Student: A tyrosine on one of the target's helices stands out at this site, close to where the binder also meets a loop. The target is the lysozyme inhibitor LprI-like N-terminal domain-containing protein from Agrobacterium bohemicum, and the binder is a nanobody.

Target sequence: MMILALVCPAGAANAQGVCGDAANQRAINECYGTLYKQADSQLQATYDSLRKKLTPEAATRLRDAQRAWVAYKENWCALQSSTVENGSMYPSVLAQCLTQLTNEQLERLTYQNTCVEDVDCWPKR

Starting nanobody: EVQLQASGGGLVQAGGSLRLSCAASGRRAGRITRAWFRQAPGKEREFVTAIYVLTGIASYTDSVKGRFTISRDNAKNTVYLEMNSLKPEDTAVYYCATPRRPNPNLVPSVSQIAYWGQGTQVTVSS

Co-folded model of the target and the binder:
Amino acid sequence: MMILALVCPAGAANAQGVCGDAANQRAINECYGTLYKQADSQLQATYDSLRKKLTPEAATRLRDAQRAWVAYKENWCALQSSTVENGSMYPSVLAQCLTQLTNEQLERLTYQNTCVEDVDCWPKR
Amino acid sequence: EVQLQASGGGLVQAGGSLRLSCAASGRRAGRITRAWFRQAPGKEREFVTAIYVLTGIASYTDSVKGRFTISRDNAKNTVYLEMNSLKPEDTAVYYCATPRRPNPNLVPSVSQIAYWGQGTQVTVSS
Repeated sequence: MMILALVCPAGAANAQGVCGDAANQRAINECYGTLYKQADSQLQATYDSLRKKLTPEAATRLRDAQRAWVAYKENWCALQSSTVENGSMYPSVLAQCLTQLTNEQLERLTYQNTCVEDVDCWPKR
Repeated sequence: EVQLQASGGGLVQAGGSLRLSCAASGRRAGRITRAWFRQAPGKEREFVTAIYVLTGIASYTDSVKGRFTISRDNAKNTVYLEMNSLKPEDTAVYYCATPRRPNPNLVPSVSQIAYWGQGTQVTVSS
């Protein structure tokens, strides 16, 4: 029962956050919020670029898919951060969830934005 | 499969500078996170810096903050490490690497690395 905590200190200690050495919880929250704003800004830029390249029909489908994805991201991260929603950690836990999902979506859209001559490429003008 | 080519190592005097390059090729080369690890003689590989090339998010180990800068050139699928104010304790083989499941909120660990490049030697003399 107690063995788990003492045998795995390196595992827990090795999962360092990039903002984990900030001076206090407020600074940690601001740091992770900044990472989210950076990821979100890049996703917006990539989405805008990709929409301009797609056929009108594909661009409409992407818009609708992205709206659904935004709703999913917000609801999922609200659920994932719910265990700390009344605590001082909440903004950082929320921002980390949002950043991770945003990075995953950015990877998908970047592939399509640079996709050429592949069967998986979305229709382009 | 991803292939990573590191270059730019060498011998410099303390206080000097070097620029390392990590070029990626293969599927997903333009989308992969790049990390630098280093291994001094008799020590284990340790994290130095990473850049999440899609978001531009970068992180650094404390001992190099303010001295090292990681940057990207997405057109060339290349990541650069500018190393300034070098110290003898920076002497190591530097490895470019890519994590299996990148998470921009976390500092990558050795156990999370999917692909390692060949190392490039950096030697800083007193």

Tutor: That is the target's Tyr32, which faces the nanobody's CDR3. Numbering is sequential along each chain, not an antibody scheme. Every structure and effect here is a model's prediction, plausible but untested. We compare each variant with the incumbent, the best design so far.

Student: What does glutamate in place of the binder's Val107 do?

Tutor: Predicted affinity is about the same, so valine stays. Both side chains at this CDR3 position lie against the target's Gln16 and Val18, and both residues keep a backbone-to-backbone hydrogen bond with Gln16. Glutamate's carbon stem probably substitutes for valine.

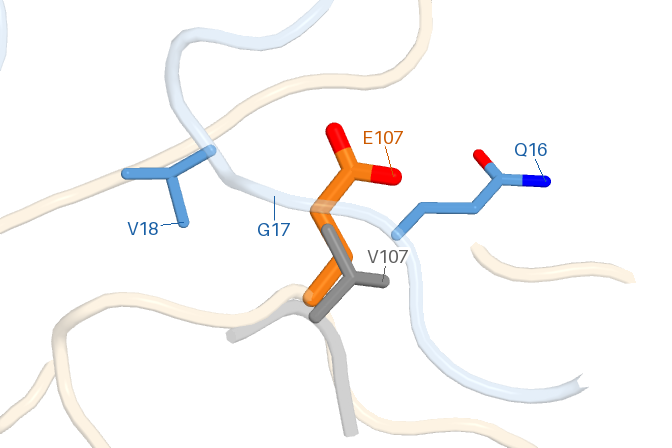
Glutamate in place of Val107, with the old side chain gray, the new one orange, and target Gln16, Gly17 and Val18 blue. Here and below, any dashes link polar atoms that lie close in one sampled model; the text follows the consensus of the predictions, so the two can differ.

Student: And tryptophan in place of Thr55, in CDR2?

Tutor: Predicted affinity decreases sharply. Threonine rests on the target's Ala39 while its backbone hydrogen-bonds to Gln38. With tryptophan the model finds no reliable placement, perhaps because the double ring is too bulky against this helix.

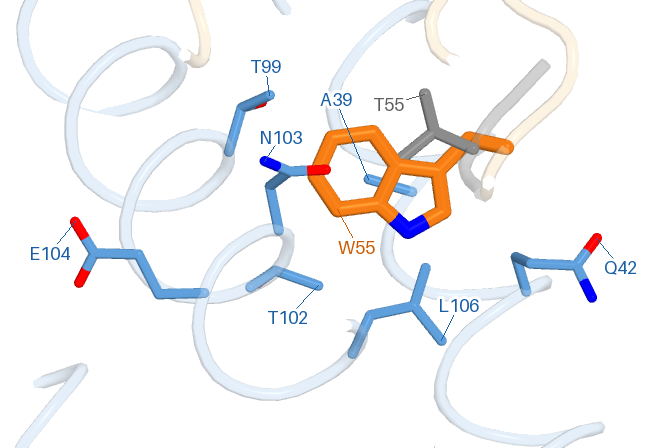
Tryptophan in place of Thr55, with target Ala39, Gln42, Asn103 and Leu106.

Student: What about aspartate in place of Gly56, next door?

Tutor: Predicted affinity is far lower. Glycine only grazes the target's Gln38, and the variant has no dependable pose. The loop may need a backbone conformation that glycine adopts easily, or may lack room for a charged side chain.

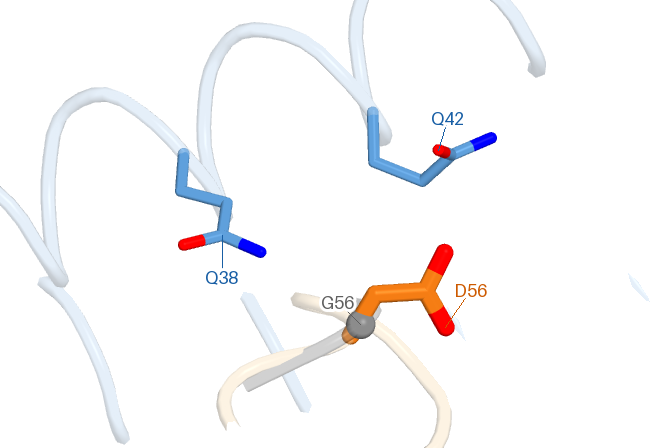
Aspartate in place of Gly56, with target Gln38 and Gln42.

Student: How does glycine in place of Val107 fare?

Tutor: It brings a large decrease in predicted affinity, and the docking becomes uncertain. Glycine leaves no side chain to cover the target's Gln16 and Val18, and its flexibility may unsettle the backbone hydrogen bond.

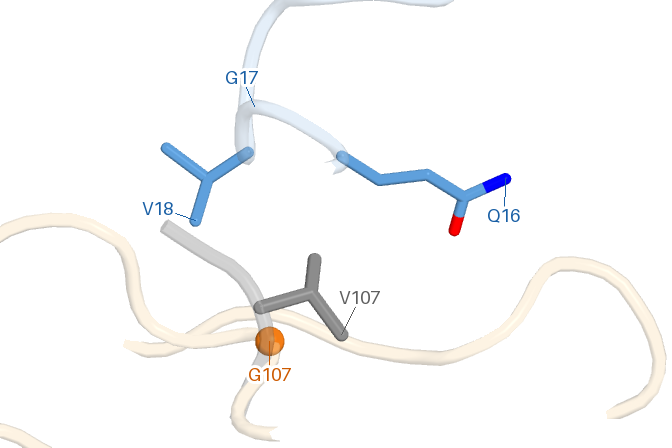
Glycine in place of Val107, with target Gln16, Gly17 and Val18.

Student: Valine in place of Thr55?

Tutor: Predicted affinity is much lower, with no trustworthy pose. Valine nearly matches threonine's shape, exchanging a hydroxyl for a methyl. Threonine's hydrogen bond to the target's Gln38 comes from its backbone, so the contacts don't explain this result.

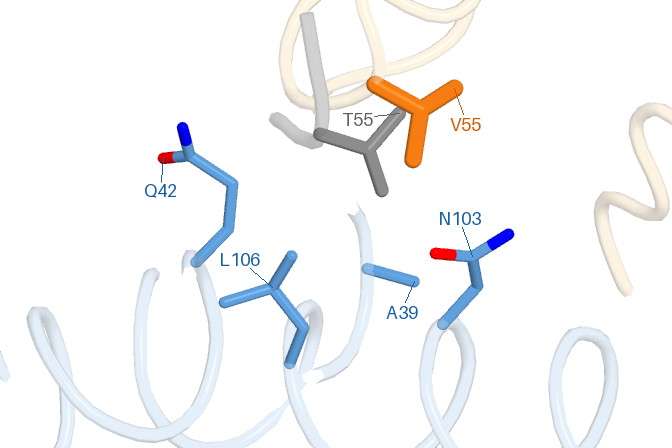
Valine in place of Thr55, with target Ala39, Gln42, Asn103 and Leu106.

Student: What happens with threonine in place of Ser59, also in CDR2?

Tutor: Predicted affinity decreases steeply. Serine sits against the target's Val18, whereas the variant cannot be placed with confidence. The added methyl might crowd that meeting point.

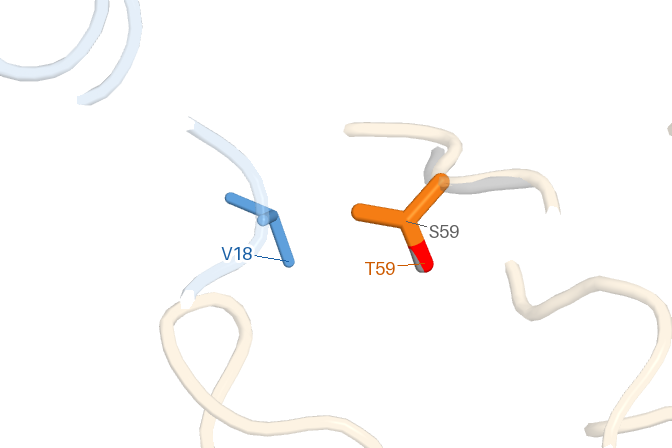
Threonine in place of Ser59, with target Val18.

Student: And histidine in place of Asn105, in CDR3?

Tutor: Predicted affinity is far lower, and the binding mode is unresolved. Asparagine nestles against the target's Tyr32, Gln96 and Thr99. Its backbone hydrogen-bonds to Tyr32 and the Val18 backbone, and its side chain bonds to the Gln96 backbone. A ring probably cannot reproduce that fit.

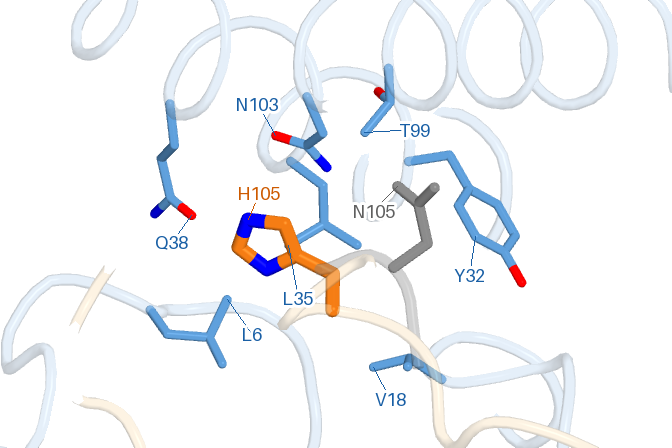
Histidine in place of Asn105, with target Val18, Tyr32, Leu35 and Thr99.

Student: What does leucine in place of Val107 give?

Tutor: Predicted affinity increases, and this variant becomes the incumbent. Leucine keeps valine's backbone bond to the target's Gln16 and its contact with Gln16 and Val18, although the binder's Asn105 loses touch with Thr99. No new partner appears, but the longer nonpolar side chain may cover the loop better.

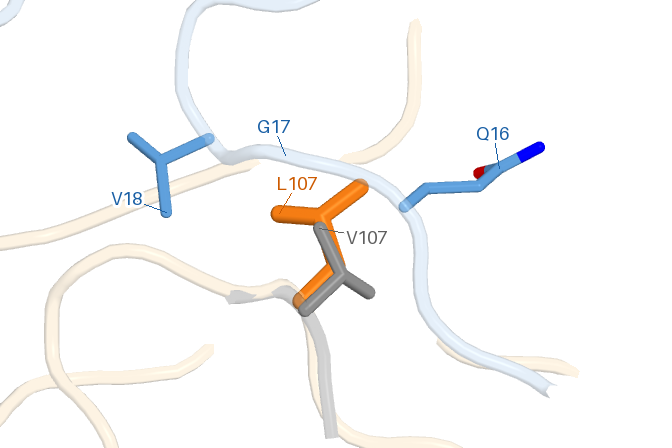
Leucine in place of Val107, with target Gln16, Gly17 and Val18.

Student: How about glutamine in place of Leu54, in CDR2?

Tutor: Predicted affinity is lower. Leucine lies across the target's Leu106, Glu107 and Thr110, and glutamine gives up Thr110. The binder's Thr55 and Gly56 also lose backbone hydrogen bonds that the incumbent makes to Gln38, suggesting that CDR2 sits less well.

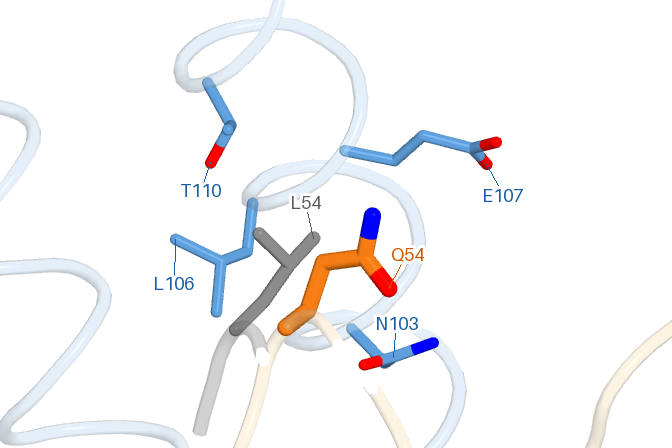
Glutamine in place of Leu54, with target Leu106, Glu107 and Thr110.

Student: Glycine in place of Pro104, in CDR3?

Tutor: The decrease in predicted affinity is large, and no convincing pose emerges. Proline presses against the target's Thr99 and Asn103. Its ring also restricts the backbone just before the binder's Asn105, so glycine probably sacrifices both contact and loop shape.

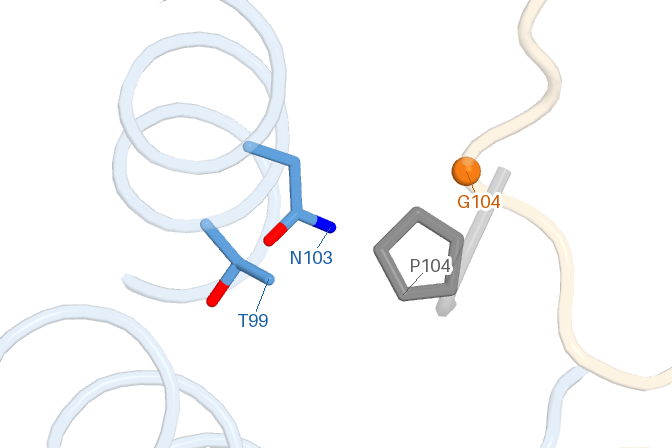
Glycine in place of Pro104, with target Thr99 and Asn103.

Student: What about isoleucine in place of Thr55?

Tutor: Predicted affinity is higher, so isoleucine joins Leu107 in the incumbent. Like threonine, it touches the target's Ala39 and bonds to Gln38 through its backbone. Elsewhere, the binder's Arg27 gains a hydrogen bond to Tyr111 and Asn105 regains Thr99, while Gly56 loses its bond to Gln38 and Ser59 eases off Val18. Greasiness alone is a poor explanation, given valine's result. Isoleucine's extra reach may matter, but valine was tested without Leu107.

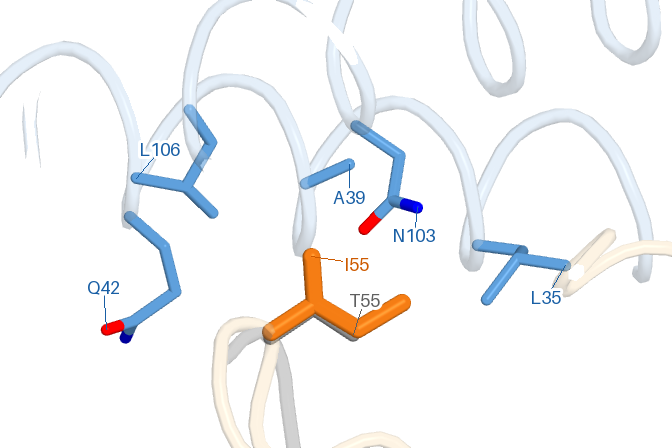
Isoleucine in place of Thr55, with target Leu35, Ala39, Asn103 and Leu106.

Student: And tyrosine in place of that Ile55?

Tutor: Predicted affinity decreases, so isoleucine stays. Tyrosine keeps contact with the target's Ala39, reaches Leu106 and hydrogen-bonds to its Asn103, but the backbone bond to Gln38 disappears. Accommodating the ring may cost more than the new contacts repay.

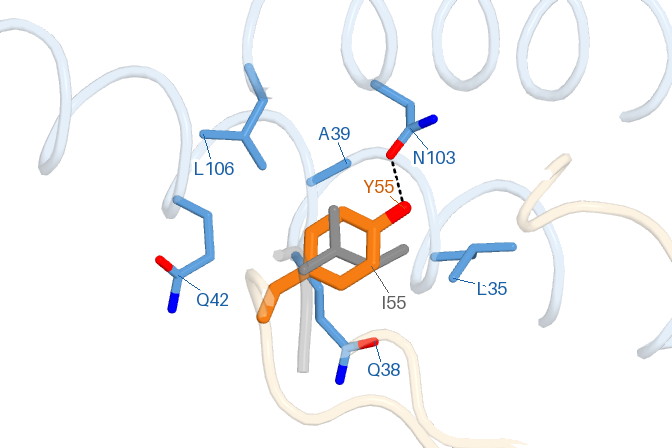
Tyrosine in place of Ile55, with target Gln38, Ala39, Asn103 and Leu106.

Student: What does asparagine in place of Leu54 do?

Tutor: Predicted affinity increases greatly, and the edit is carried forward. Asparagine retains the target's Leu106 and Thr110 but releases Glu107. In CDR1, the binder's Arg28 gains contact with Tyr111 and a salt bridge to Asp120, while Arg27 and Arg31 let go of Tyr111. Since glutamine also has an amide, the benefit may come from asparagine's compactness and the accompanying arginine rearrangement.

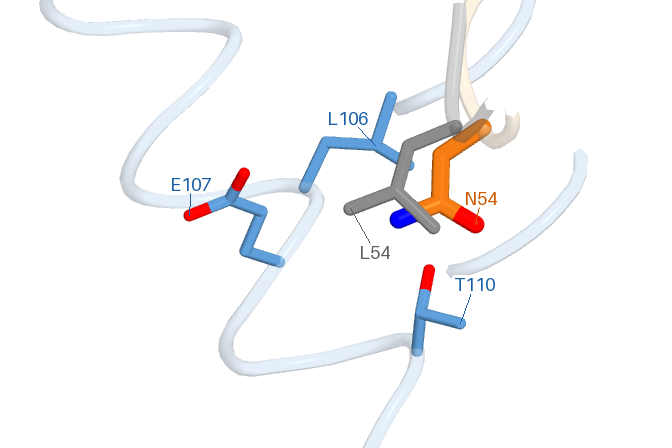
Asparagine in place of Leu54, with target Leu106, Glu107 and Thr110.

Student: How does glycine in place of Ser59 turn out?

Tutor: Predicted affinity is much lower. Either residue only brushes the target's Val18 here, yet the nanobody shifts. Its Arg31 gains a salt bridge to Glu107 and its Ile32 meets the target's Asn103 and Leu106, but Arg31 and Asn54 leave Thr110, and Ile55 loses its bond to Gln38. Serine may help hold the binder's shape.

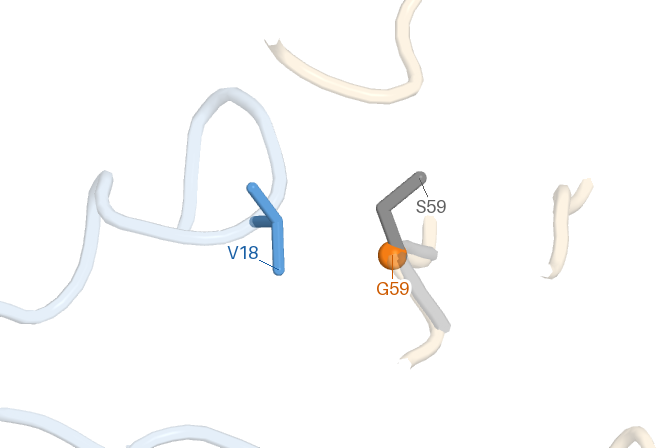
Glycine in place of Ser59, with target Val18.

Student: Arginine in place of Asn105?

Tutor: Predicted affinity decreases heavily, and the model settles on no credible complex. A long, charged side chain seems ill suited to asparagine's niche among the target's Tyr32, Gln96 and Thr99. As with histidine, a larger residue probably disrupts the hydrogen bonding.

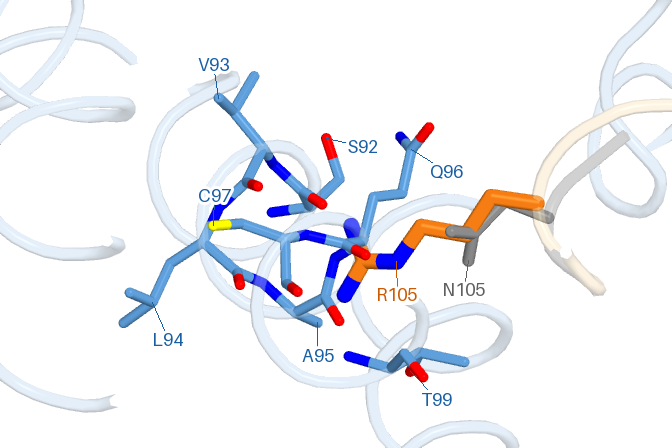
Arginine in place of Asn105, with target Ser92, Ala95, Gln96 and Thr99.

Student: And threonine in place of Leu107?

Tutor: Predicted affinity is far lower. Threonine merely skims the target's Gln16 and Gly17, losing leucine's backbone bond and its contact with Val18. The pose moves: the binder's Ile32 picks up the target's Asn103, Leu106 and Glu107, while Asn54 leaves Leu106 and Thr110, and Arg31 leaves Thr110. Given glutamate's result, polarity alone is an unlikely cause; threonine may offer too little carbon surface.

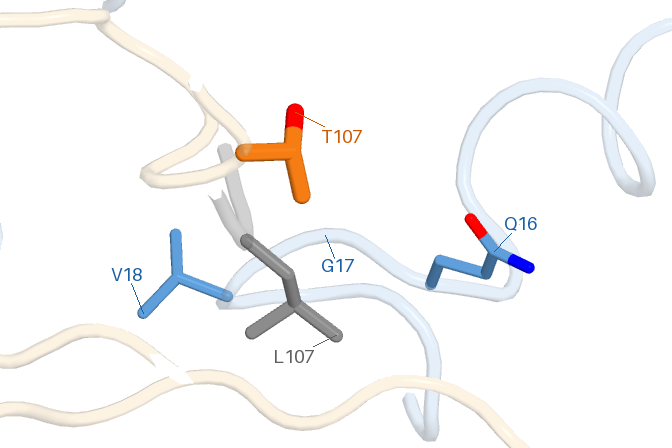
Threonine in place of Leu107, with target Gln16, Gly17 and Val18.

Student: Which design comes out best overall?

Tutor: The one carrying Asn54, Ile55 and Leu107. Its predicted affinity is far higher than the starting nanobody's, and its interface is modelled with confidence.

Final sequence: EVQLQASGGGLVQAGGSLRLSCAASGRRAGRITRAWFRQAPGKEREFVTAIYVNIGIASYTDSVKGRFTISRDNAKNTVYLEMNSLKPEDTAVYYCATPRRPNPNLLPSVSQIAYWGQGTQVTVSS

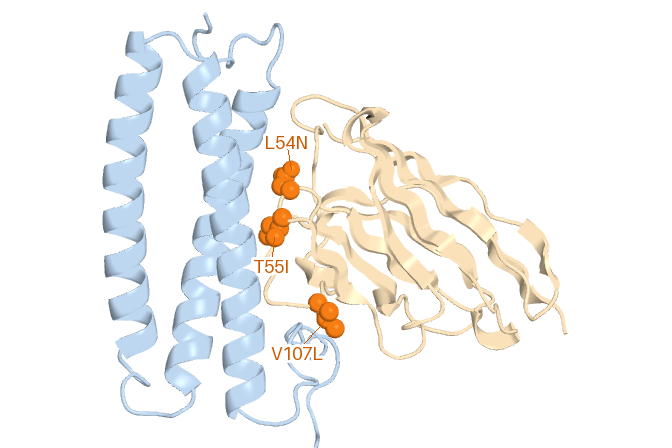
The final complex, with the target pale blue, the binder pale orange and side chains that differ from the start as orange spheres.

Student: So what does this target want from a binder?

Tutor: In CDR3, the predictions favor rigid Pro104 against the target's Thr99 and Asn103, a small hydrogen-bonding amide at 105 beside Tyr32 and Gln96, and leucine at 107 over Gln16 and Val18. In CDR2, they favor compact Asn54 against Leu106 and Thr110, and aliphatic Ile55 against Ala39 with its backbone bonded to Gln38, while keeping Gly56 and Ser59.

Around these, the binder's Arg27 pairs with the target's Asp118 and Asp120, Arg28 with Asp120, Arg101 with Glu104, and Lys65 with Asp21, though no variant tests those residues directly.

The predictions disfavor glutamine at 54, aromatic rings or valine at 55, aspartate at 56, threonine or glycine at 59 and 107, glycine at 104, and histidine or arginine at 105. They tend to favor side chains that fit while preserving the backbone hydrogen bonds to the target's Gln16, Val18 and Gln38.